Contacts and side-chain chemistry at the binding face of the hydrogenase maturation protein HypC

The site considered here poses a mixed chemical problem. Its floor is largely nonpolar, with M21, M22, V28 and V44 on or beside the target's strands and L65, L66, A69 and M70 on a nearby helix. Around this greasy surface lie polar and charged groups: N24 and R26 on a strand, and the acidic E62, E63 and E67 along the helix. Several stretches of target backbone are also open to hydrogen bonding. A binder must therefore cover oily side chains without stranding polar groups, its own or the target's. The target is the bacterial [NiFe] hydrogenase maturation protein HypC, a small protein that assists assembly of the hydrogenase metal centre. Every structure and every binding outcome described below was computed, and none was measured.

Target sequence: MCLAIPAKVVTIDRSMAKVDMMGNERVVSIDLVPEVTIGEYVLVHAGFAIGIIDAESAKETEELLLEVAMAYEEE

The binder is a nanobody, numbered sequentially along the chain shown.

Starting binder sequence: QVQLVESGGGLVQAGGTLKLSCAASGSTDSINRMAWYRQAPGKQRELVASITNKGKIKYADSVKGRFTISKDNAENTLYLRMNSLKPEDTAVYYCKAVALEGFDLESYWGQGTQVTVSS

Modelled complex:
């Protein structure tokens, strides 16, 4: 199951944005959230920003995703 | 993809010291966190220590003050220095990495290295 990962918008060029995602630079489409601005946080799924979230929610979501990924999985 | 290979396990007397290594290869730039886990026979695998790409470190209470996790980013190698070893530390020690692969978090495990602490 792919979850949406929060990322901070660093730069915007037309319909694309460079984001800081888990400490990595990624380029994502902002076609679905064209109102987003630099410094805001987005949820990213499959290379698309699909929603804007506040910084506190982004930090909480990031920590949760990393905690789940660090937990032992039996798959 | 990330591959992890542990080394440095062995037999040691109680009170002794051992240093484990975990060499990471492949797409190592995407690693966000690395950790050591251990699993004793009949027990669940447990976190021993973790380190983030920003250098934030956590330890299990049972190893604080005795174990030190560190990472050499130039060599992409994770270390666990284990001092004052106890028979209770006997386990298979596993290296784990969590990496951002594209737009998904992926977990990778090494095959483990045995640590045996004798009385």
């Amino acid at each position: 199951m792919c979850l949406a990962i929060p990322a901070k918008v660093v730069t915007i060029d037309r319909s694309m944005a460079k984001v800081d995602m888990m400490g990595n630079e990624r380029v994502v489409s902002i076609d679905l959230v064209p109102e987003v601005t630099i410094g805001e946080y987005v949820l990213v799924h499959a290379g698309f920003a699909i929603g804007i979230i506040d910084a506190e929610s982004a930090k909480e979501t990031e920590e949760l995703l990393l905690e789940v990924a660090m937990a032992y999985e039996e798959e | 993809q990330v591959q992890l290979v542990e080394s440095g396990g062995g037999l040691v007397q109680a009170g002794g010291t051992l240093k484990l290594s975990c060499a990471a290869s492949g797409s190592t730039d995407s690693i966000n966190r690395m950790a050591w886990y251990r699993q004793a026979p009949g027990k669940q695998r447990e976190l021993v220590a973790s380190i983030t790409n920003k250098g934030k470190i956590k330890y299990a209470d049972s190893v604080k003050g005795r174990f030190t996790i560190s990472k050499d980013n130039a060599e992409n190698t994770l270390y666990l220095r284990m001092n004052s070893l106890k028979p209770e530390d006997t386990a298979v020690y596993y290296c784990k990495a969590v990496a951002l692969e594209g737009f998904d978090l992926e977990s990778y495990w090494g095959q483990g290295t045995q640590v045996t602490v004798s009385s």

In the starting model, the third binding loop (CDR3) supplied most of the contacts. The binder's L100 and F103 covered the strand surface, V98 and L105 lay against the helix or its surroundings, and the K96 side chain hydrogen-bonded to the target's backbone at A69, M70 and A71. From CDR1, N32 reached the backbone of the target's M22, while R33 formed a salt bridge with E63. This design was the first baseline. Each variant was compared with the baseline of its moment, and its mutations were kept only if it became the new one.

The first variant combined V to I at position 98 with F to M at position 103, both in CDR3. It was predicted to engage the target far less strongly than the baseline did. In the baseline, V98 touched the target's A69 and M70, and F103 covered M21, R26, V28, V44 and G47. No dependable placement was obtained for either replacement, so the contacts do not explain the loss, nor can it be assigned to one mutation. The starting design remained the baseline.

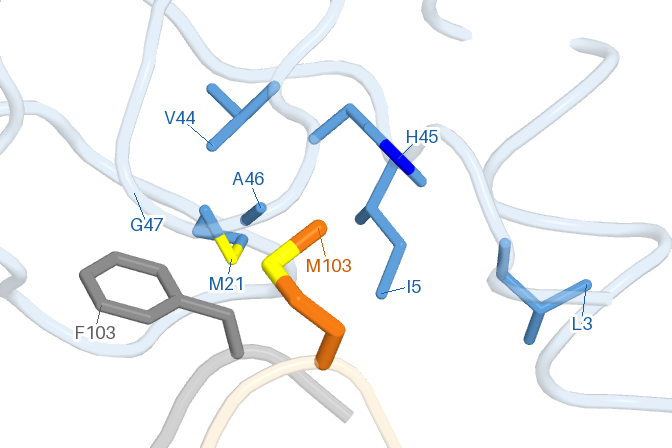
F103M in close-up, with the old side chain in gray, the new one in orange and target residues including M21, V44 and G47 in blue. Here and below, any dashes link polar atoms that lie close in one sampled model; a bond that most other predictions lack is treated as absent in the text.

The next variant carried V to T at position 98 and F to Y at position 103. With both in place, the binder was predicted to underperform the baseline by a wide margin. The same contacts with the helix and strands were at stake. Threonine is more polar than valine, which may suit the nonpolar A69 and M70 poorly, but the modelled interface was too uncertain to show this. The baseline was unchanged.

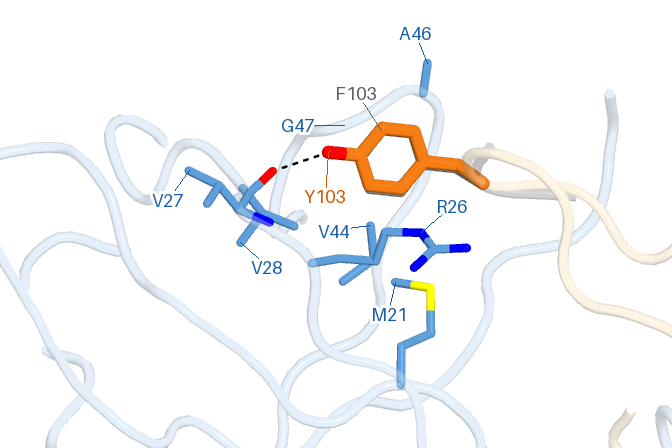
F103Y in close-up, with the target's M21, R26, V28, V44 and G47 among the residues drawn.

A further variant paired S to M at position 50, in CDR2, with S to I at position 107, near the end of CDR3. Relative to the baseline, it was predicted to bind more strongly. S50 had only grazed the target's M70, whereas M50 lay firmly against it. At position 107, the serine side chain's hydrogen bond to the backbone of A69 gave way to isoleucine's contact with A69 and Y72. The model also lost the R33 salt bridge with E63 and the contact between V98 and M70. The added nonpolar surface plausibly outweighed these losses, although the two mutations were not separated. Both were carried forward in the new baseline.

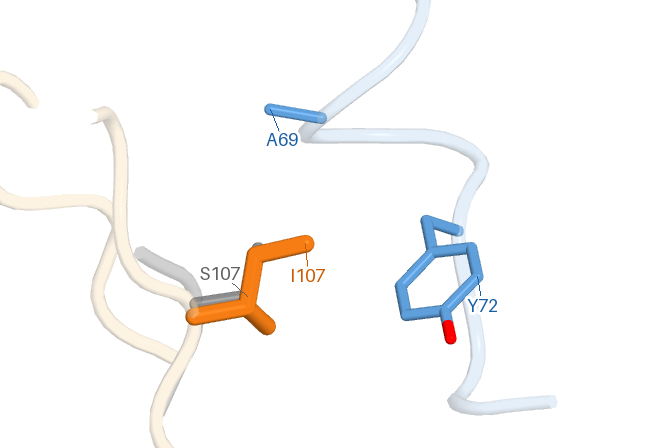
S107I in close-up, beside the target's A69 and Y72.

The following variant returned position 50 from M to S and changed G to E at position 102, in CDR3. It was predicted to engage the target less strongly than the baseline did. S50 again only skimmed the target's M70, and Y37, a framework residue, lost its packing there, while V98 regained contact with M70. Residue 102 kept its backbone hydrogen bond to R26 despite the new side chain. Reduced nonpolar contact at position 50 may account for some of the loss, but a contribution from E102 cannot be excluded. M50 and G102 were retained.

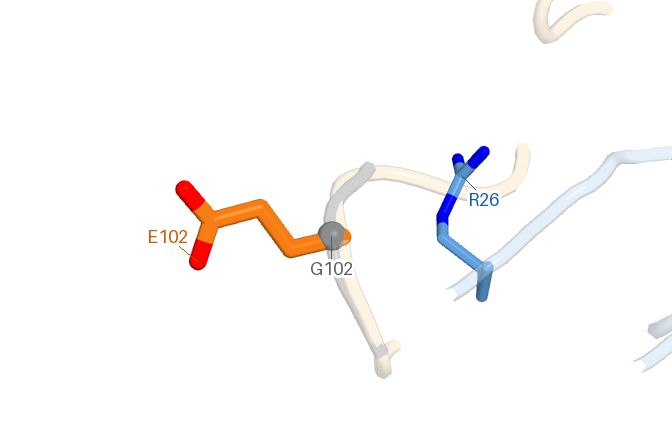
G102E in close-up, with the target's R26 drawn.

Another variant joined R to V at position 33, in CDR1, with L to I at position 100, in CDR3. With these in place, the binder was predicted to underperform the baseline substantially. R33 had rested on the target's L66 and M70, and L100 on M21, N24 and R26, with a backbone hydrogen bond to R26. Isoleucine is as nonpolar as leucine but differently shaped, so shape may matter at position 100. The variant's interface was not resolved well enough to test that idea, and R33V may have contributed. The baseline stood.

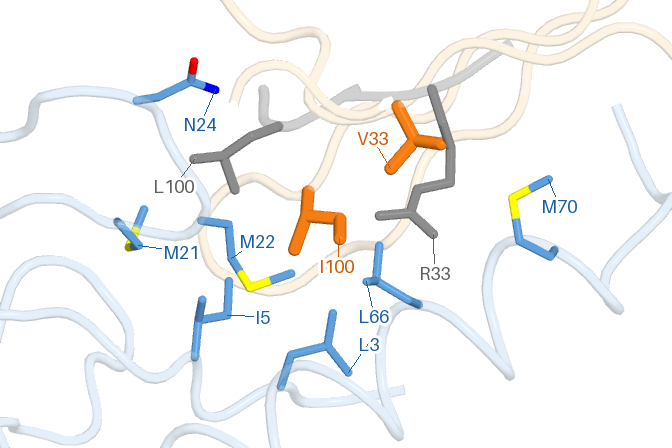
L100I and R33V in close-up, with the target's M21, N24, L66 and M70 among the residues drawn.

The next variant changed L to V at position 100 and I to T at position 107. Relative to the baseline, it was predicted to bind less strongly. V100 kept the backbone hydrogen bond to R26 and touched M22 and N24, but no longer covered M21 or R26. T107 kept contact with A69 and lost Y72. N32 regained its side-chain hydrogen bond to the backbone of M22 while losing its packing on L66. Smaller side chains at both mutated positions probably left less surface covered, with the individual effects unresolved. L100 and I107 stayed.

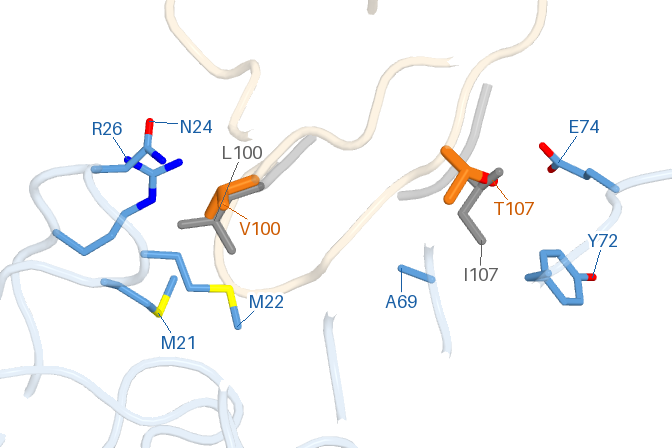
L100V and I107T in close-up, with the target's M21, M22, N24, A69 and Y72 among the residues drawn.

A CDR3 variant then combined L to Q at position 100 with D to E at position 104. It was predicted to engage the target far less strongly than the baseline did. L100 had its established contacts with the strand, whereas D104 came only marginally near the target's M1, C2 and I5. Glutamine's polar side chain is a poorer match for the nonpolar part of the L100 site, which may have contributed. Neither new side chain had a trustworthy position, and the baseline was left as it was.

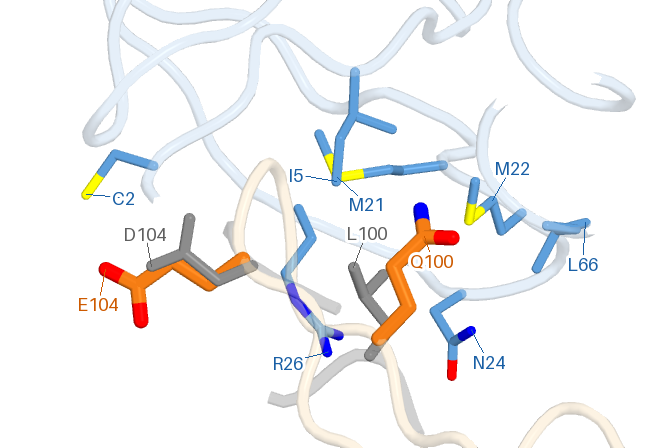
L100Q and D104E in close-up, laid onto the earlier design's pose, near the target's M21, N24, R26 and I5.

The next variant placed two mutations in CDR1: N to K at position 32 and M to E at position 34. With them in place, the binder was predicted to outbind the baseline. N32 had rested on the target's L66; K32 kept that contact, added M22, and hydrogen-bonded through its side chain to N24 and the backbone of M22. E34 merely brushed M70, where M34 had made no steady contact. The R33 salt bridge with E63 returned, as did contacts from V98 to M70 and L100 to M22, while Y37 lost its packing on M70. Lysine's long, polar-ended side chain offers a plausible reason for the gain, though E34 was not tested apart from it. K32 and E34 entered the baseline.

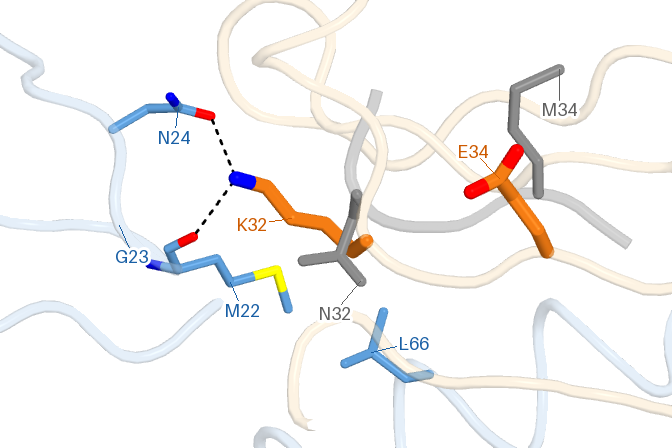
N32K and M34E in close-up, with the target's M22, G23, N24 and L66.

The variant that followed carried F to K at position 103 and L to I at position 105, both in CDR3. Relative to the baseline, it was predicted to bind much less strongly. F103 had covered M21, R26, V28, V44 and G47, and L105 had touched M22, L65 and L66. A lysine at position 103 would bring positive charge close to the target's R26, a likely penalty. The altered interface could not be placed confidently, and the share due to L105I is unknown. F103 and L105 were kept.

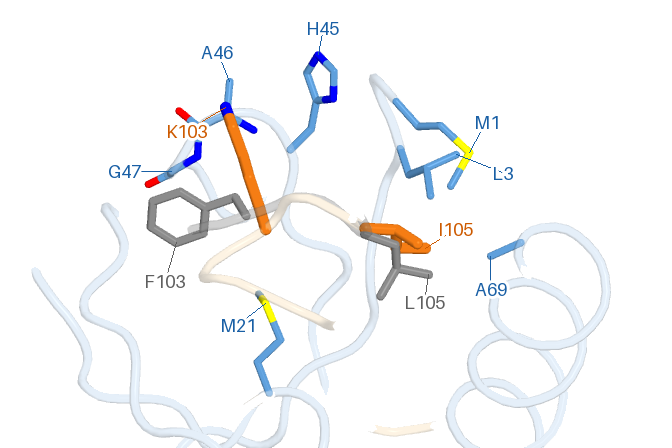
F103K and L105I in close-up, laid onto the earlier design's pose, with the target's M1, L3, M21, G47 and A69 among the residues drawn.

Next came E to Y at position 34 with L to S at position 100. This variant was predicted to engage the target far less strongly than the baseline did. E34 had made only a marginal contact with M70, while L100 spanned M21, M22, N24 and R26. Serine is small and polar, so a loss of nonpolar coverage at position 100 is a reasonable inference. The new arrangement was nevertheless unresolved, and a cost from Y34 remains possible. Neither mutation was retained.

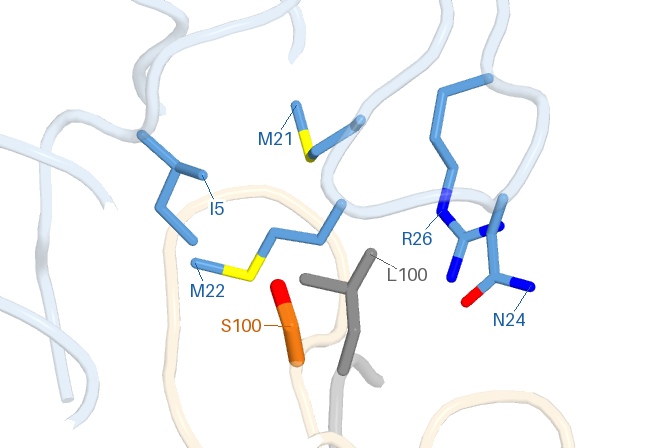
L100S in close-up, laid onto the earlier design's pose, with the target's M21, M22, N24 and R26 among the residues drawn.

Another CDR3 pair changed K to H at position 96 and F to M at position 103. With both in place, the binder was predicted to underperform the baseline by a large margin. K96 had hydrogen-bonded through its side chain to the backbone of A69, M70 and Y72 and had also lain against M70. Histidine is shorter and may not have replaced that set of contacts, but no reliable model showed where it went. F103M had also been present in the first variant, again beside another mutation, so its own effect stayed open. The baseline persisted.

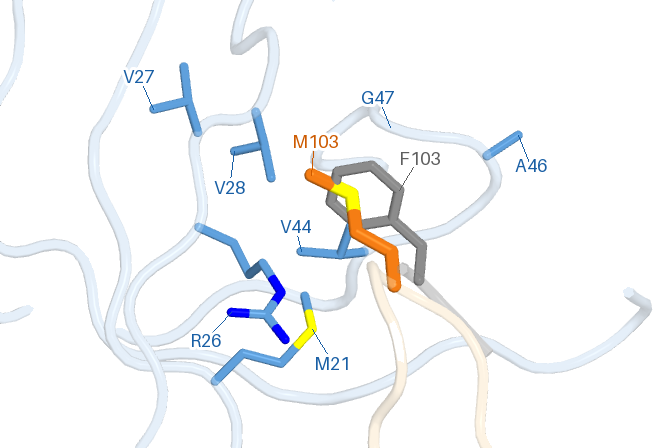
F103M in close-up, with the target's M21, R26, V28, V44 and G47 among the residues drawn.

The next variant put W at both position 32, replacing K, and position 33, replacing R. Relative to the baseline, it was predicted to bind much less strongly. W32 touched M22, L65 and L66 but lost both hydrogen bonds made by K32. W33 covered L66, A69 and M70 without the salt bridge to E63. M50 gained contact with L66, and N53 and L105 gained hydrogen bonds to target backbone, yet K96 and V98 lost contact with M70, and L105 with M22. Added aromatic surface apparently did not compensate for the disrupted polar and nonpolar contacts. K32 and R33 remained.

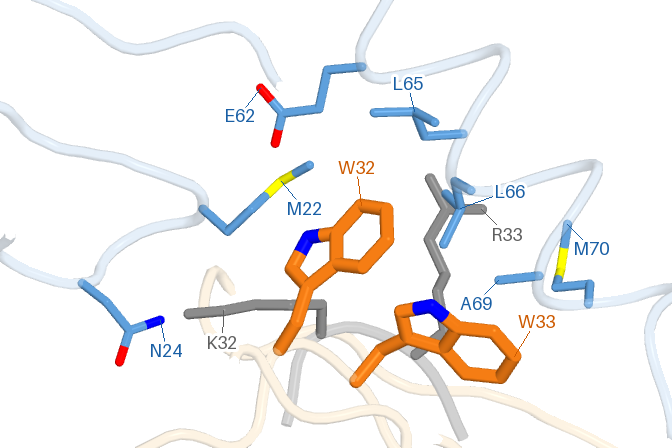
K32W and R33W in close-up, with the target's M22, N24, L65, L66 and M70 among the residues drawn.

A subsequent variant combined G to Y at position 102 with L to F at position 105. It was predicted to engage the target far less strongly than the baseline did. Y102 preserved the backbone hydrogen bond to R26, and F105 reached L3, I5, M22, L65 and M70, but the whole binder shifted. K32 lost its packing on L66, R33 its salt bridge with E63, and Y37 its hydrogen bond to the backbone of M70. New contacts from R33, T52 and K56 to the helix did not offset this in the prediction. The larger side chains may have forced the shift, though which one mattered is unclear. The baseline held.

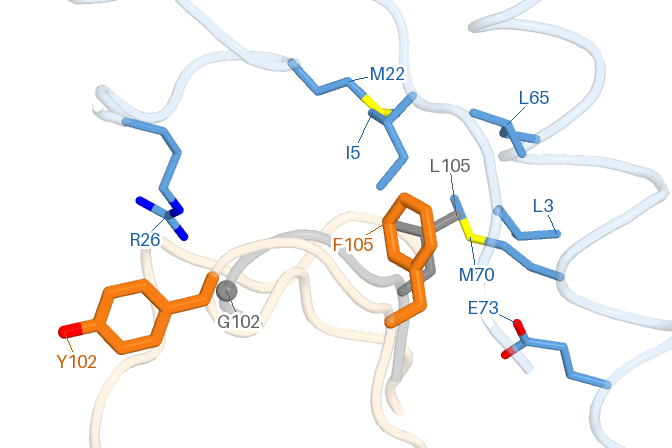
L105F and G102Y in close-up, with the target's L3, I5, M22, R26 and L65 among the residues drawn.

The next variant changed L to N at position 100 and D to G at position 104. With these in place, the binder was predicted to underperform the baseline greatly. Besides the broad contacts of L100, the baseline now had D104 against M1, with its side chain hydrogen-bonded to the backbone of L3. Asparagine is polar and smaller than leucine, which probably suits the nonpolar strand surface less well. The modelled contacts were too uncertain to divide the loss between the two positions. L100 and D104 were retained.

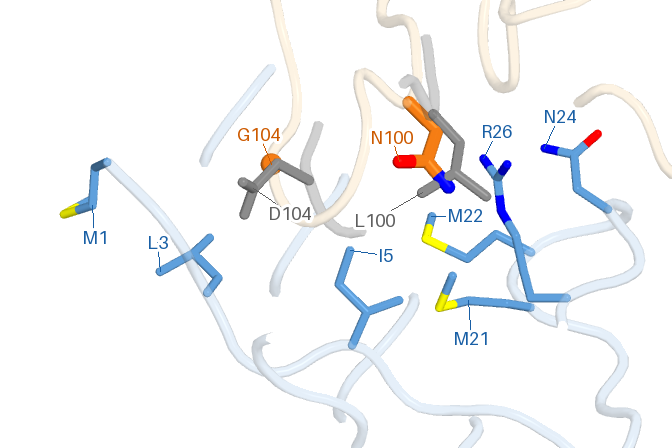
L100N and D104G in close-up, with the target's M1, L3, M21, N24 and R26 among the residues drawn.

The following variant carried K to L at position 32 and G to E at position 102. Relative to the baseline, it was predicted to bind much less strongly. L32 still lay against M22 and L66 but had lost the hydrogen bonds to N24 and the backbone of M22, which leucine's nonpolar side chain cannot make. E102 kept the backbone hydrogen bond to R26. L105 gained contact with I5, while L100 lost M22. The missing polar contacts at position 32 are a likely factor, but E102 came with them. The baseline did not change.

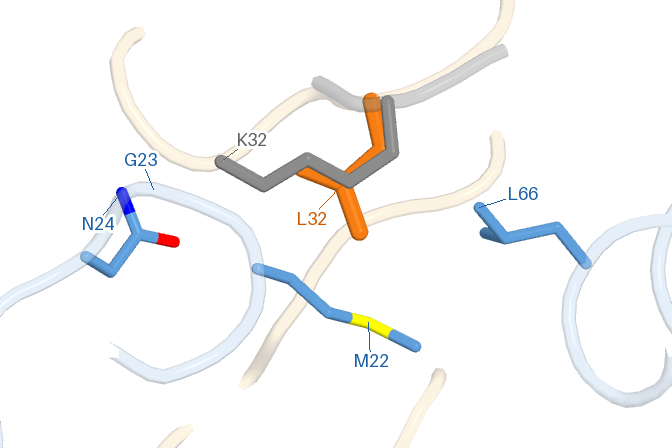
K32L in close-up, with the target's M22, G23, N24 and L66.

Position 32 changed again in the next variant, from K to M, together with A to W at position 35, also in CDR1. The variant was predicted to engage the target far less strongly than the baseline did. Methionine, like leucine, cannot supply the hydrogen bonds of K32. A35 had barely met the target's M70, and tryptophan is far bulkier, so crowding is also possible. Without a settled model, neither explanation could be checked. Both original residues stayed.

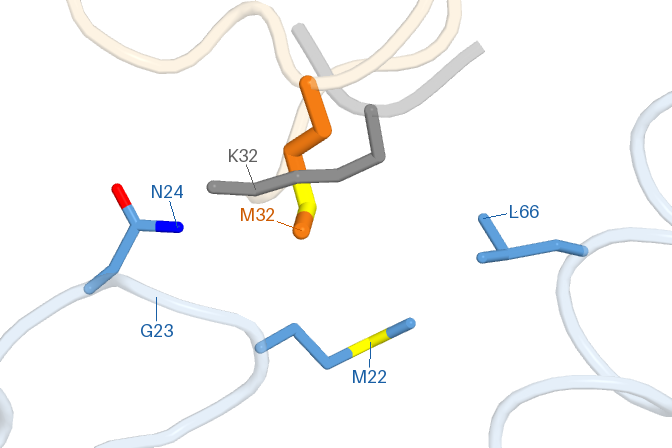
K32M in close-up, with the target's M22, G23, N24 and L66.

Another variant paired K to L at position 32 with F to W at position 103. With both in place, the binder was predicted to underperform the baseline by a wide margin. The polar contacts of K32 and the broad strand coverage of F103 were both at risk. Loss of hydrogen bonding at position 32 again offers a partial explanation, but the new side chains had no dependable positions, and the effect of W103 could not be isolated. K32 and F103 were kept.

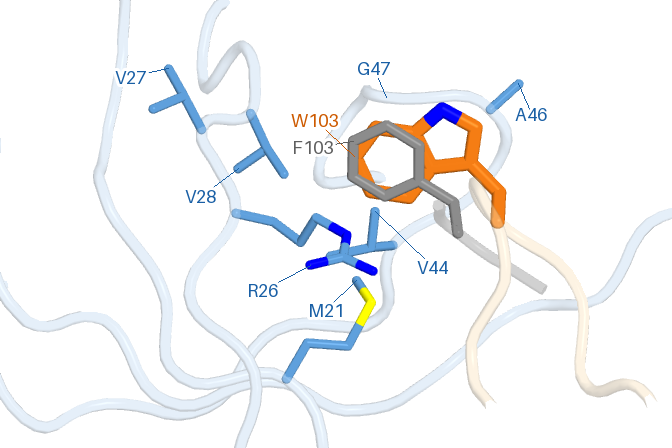
F103W in close-up, with the target's M21, R26, V28, V44 and G47 among the residues drawn.

The next variant combined S to T at position 30, in CDR1, with D to G at position 104. Relative to the baseline, it was predicted to bind about equally well. T30 skimmed N24 just as S30 had. G104 lost the contact with M1 and the side-chain hydrogen bond to the backbone of L3, leaving only a slight approach to I5. The D104 contacts therefore seem to contribute little, unless T30 masked a cost. This also makes L100N the likelier source of the earlier loss seen alongside D104G. The baseline was left unchanged.

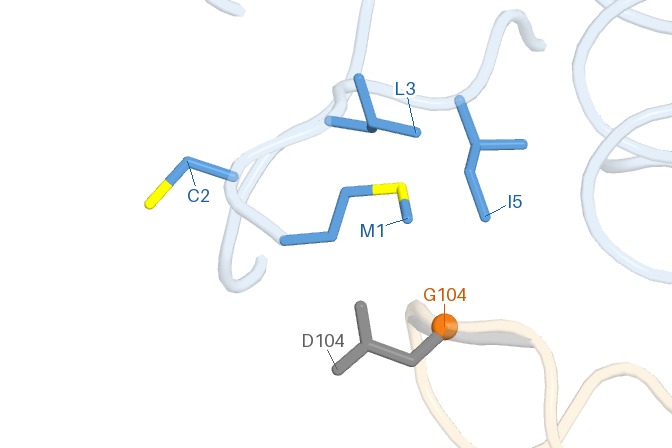
D104G in close-up, with the target's M1, C2, L3 and I5.

A variant then brought together R to G at position 33 and F to T at position 103. It was predicted to engage the target more strongly than the baseline did. G33 gave up the salt bridge with E63 and only grazed L66 and M70. T103 kept contact with M21 and V44, released R26 and V28, and hydrogen-bonded through its side chain to the backbone of G47. Y37 gained a hydrogen bond to the backbone of A71, M50 packed on M70, and T52 reached L66. Against this, L100 lost M22, L105 lost L66, and I107 lost Y72. Threonine's small, polar side chain may suit this spot by adding a hydrogen bond that phenylalanine cannot make, but the two mutations were not separated. Both were carried into the baseline.

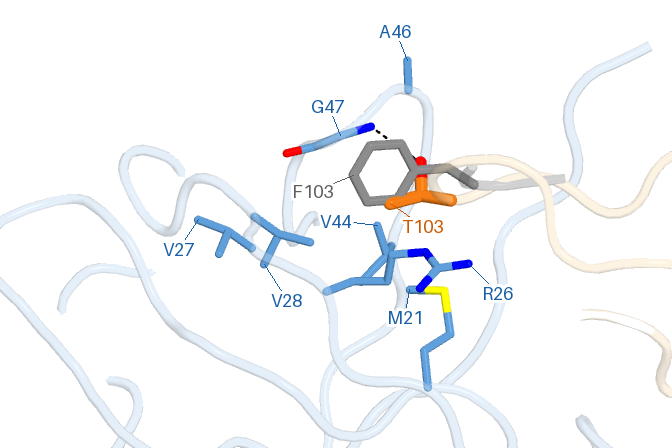
F103T in close-up, with the target's M21, R26, V28, V44 and G47 among the residues drawn.

This last variant was the overall best, and it was predicted to bind far more strongly than the starting design. It differs from the start by N32K, R33G, M34E, S50M, F103T and S107I.

Final binder sequence: QVQLVESGGGLVQAGGTLKLSCAASGSTDSIKGEAWYRQAPGKQRELVAMITNKGKIKYADSVKGRFTISKDNAENTLYLRMNSLKPEDTAVYYCKAVALEGTDLEIYWGQGTQVTVSS

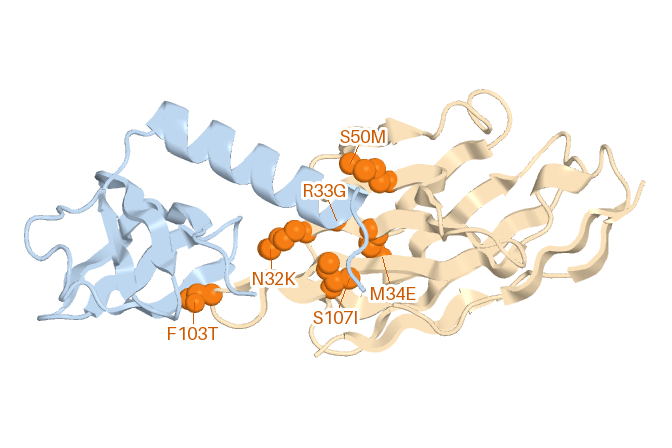
The whole final complex, with the target in pale blue, the binder in pale orange and the side chains that differ from the start as orange spheres.

Taken together, the predictions favor a binder that covers the target's nonpolar strand and helix surfaces while meeting its exposed polar groups. At position 100, leucine was favored: variants with I, V, Q, S or N all fared worse, though each carried a second mutation. At position 32, lysine was favored for its combined packing and hydrogen bonding near M22 and N24; W, L and M each accompanied a large predicted loss. At position 50, a nonpolar side chain such as methionine appears to suit the target's M70.

Position 103 favored threonine over phenylalanine in the one pairing where it was tried, whereas M, Y, K and W all appeared in variants predicted to be much weaker. Glycine at position 33 came with that gain, so the R33 salt bridge seems dispensable in that setting, but its separate effect is unknown. Isoleucine at position 107 arrived with a gain, yet its contact with Y72 was absent from the final model. The merit of E34 is similarly unproven.

K96, V98 and L105 also carry the modelled interface, K96 through side-chain hydrogen bonds to the target's backbone and all three through nonpolar contact. Their replacements never improved a variant, but were always tested alongside other changes. Glycine at position 102 is the cautious choice, since both E and Y accompanied losses even with the backbone hydrogen bond to R26 intact. Position 104 looks more tolerant. In the final model, basic R45, K54 and K56 also pair with the target's acidic E73, E62 and E67, so preserving positive charge there is reasonable, though untested. What the predictions advise against is polar or reshaped substitutes at position 100, purely nonpolar ones at position 32, and bulk at position 102.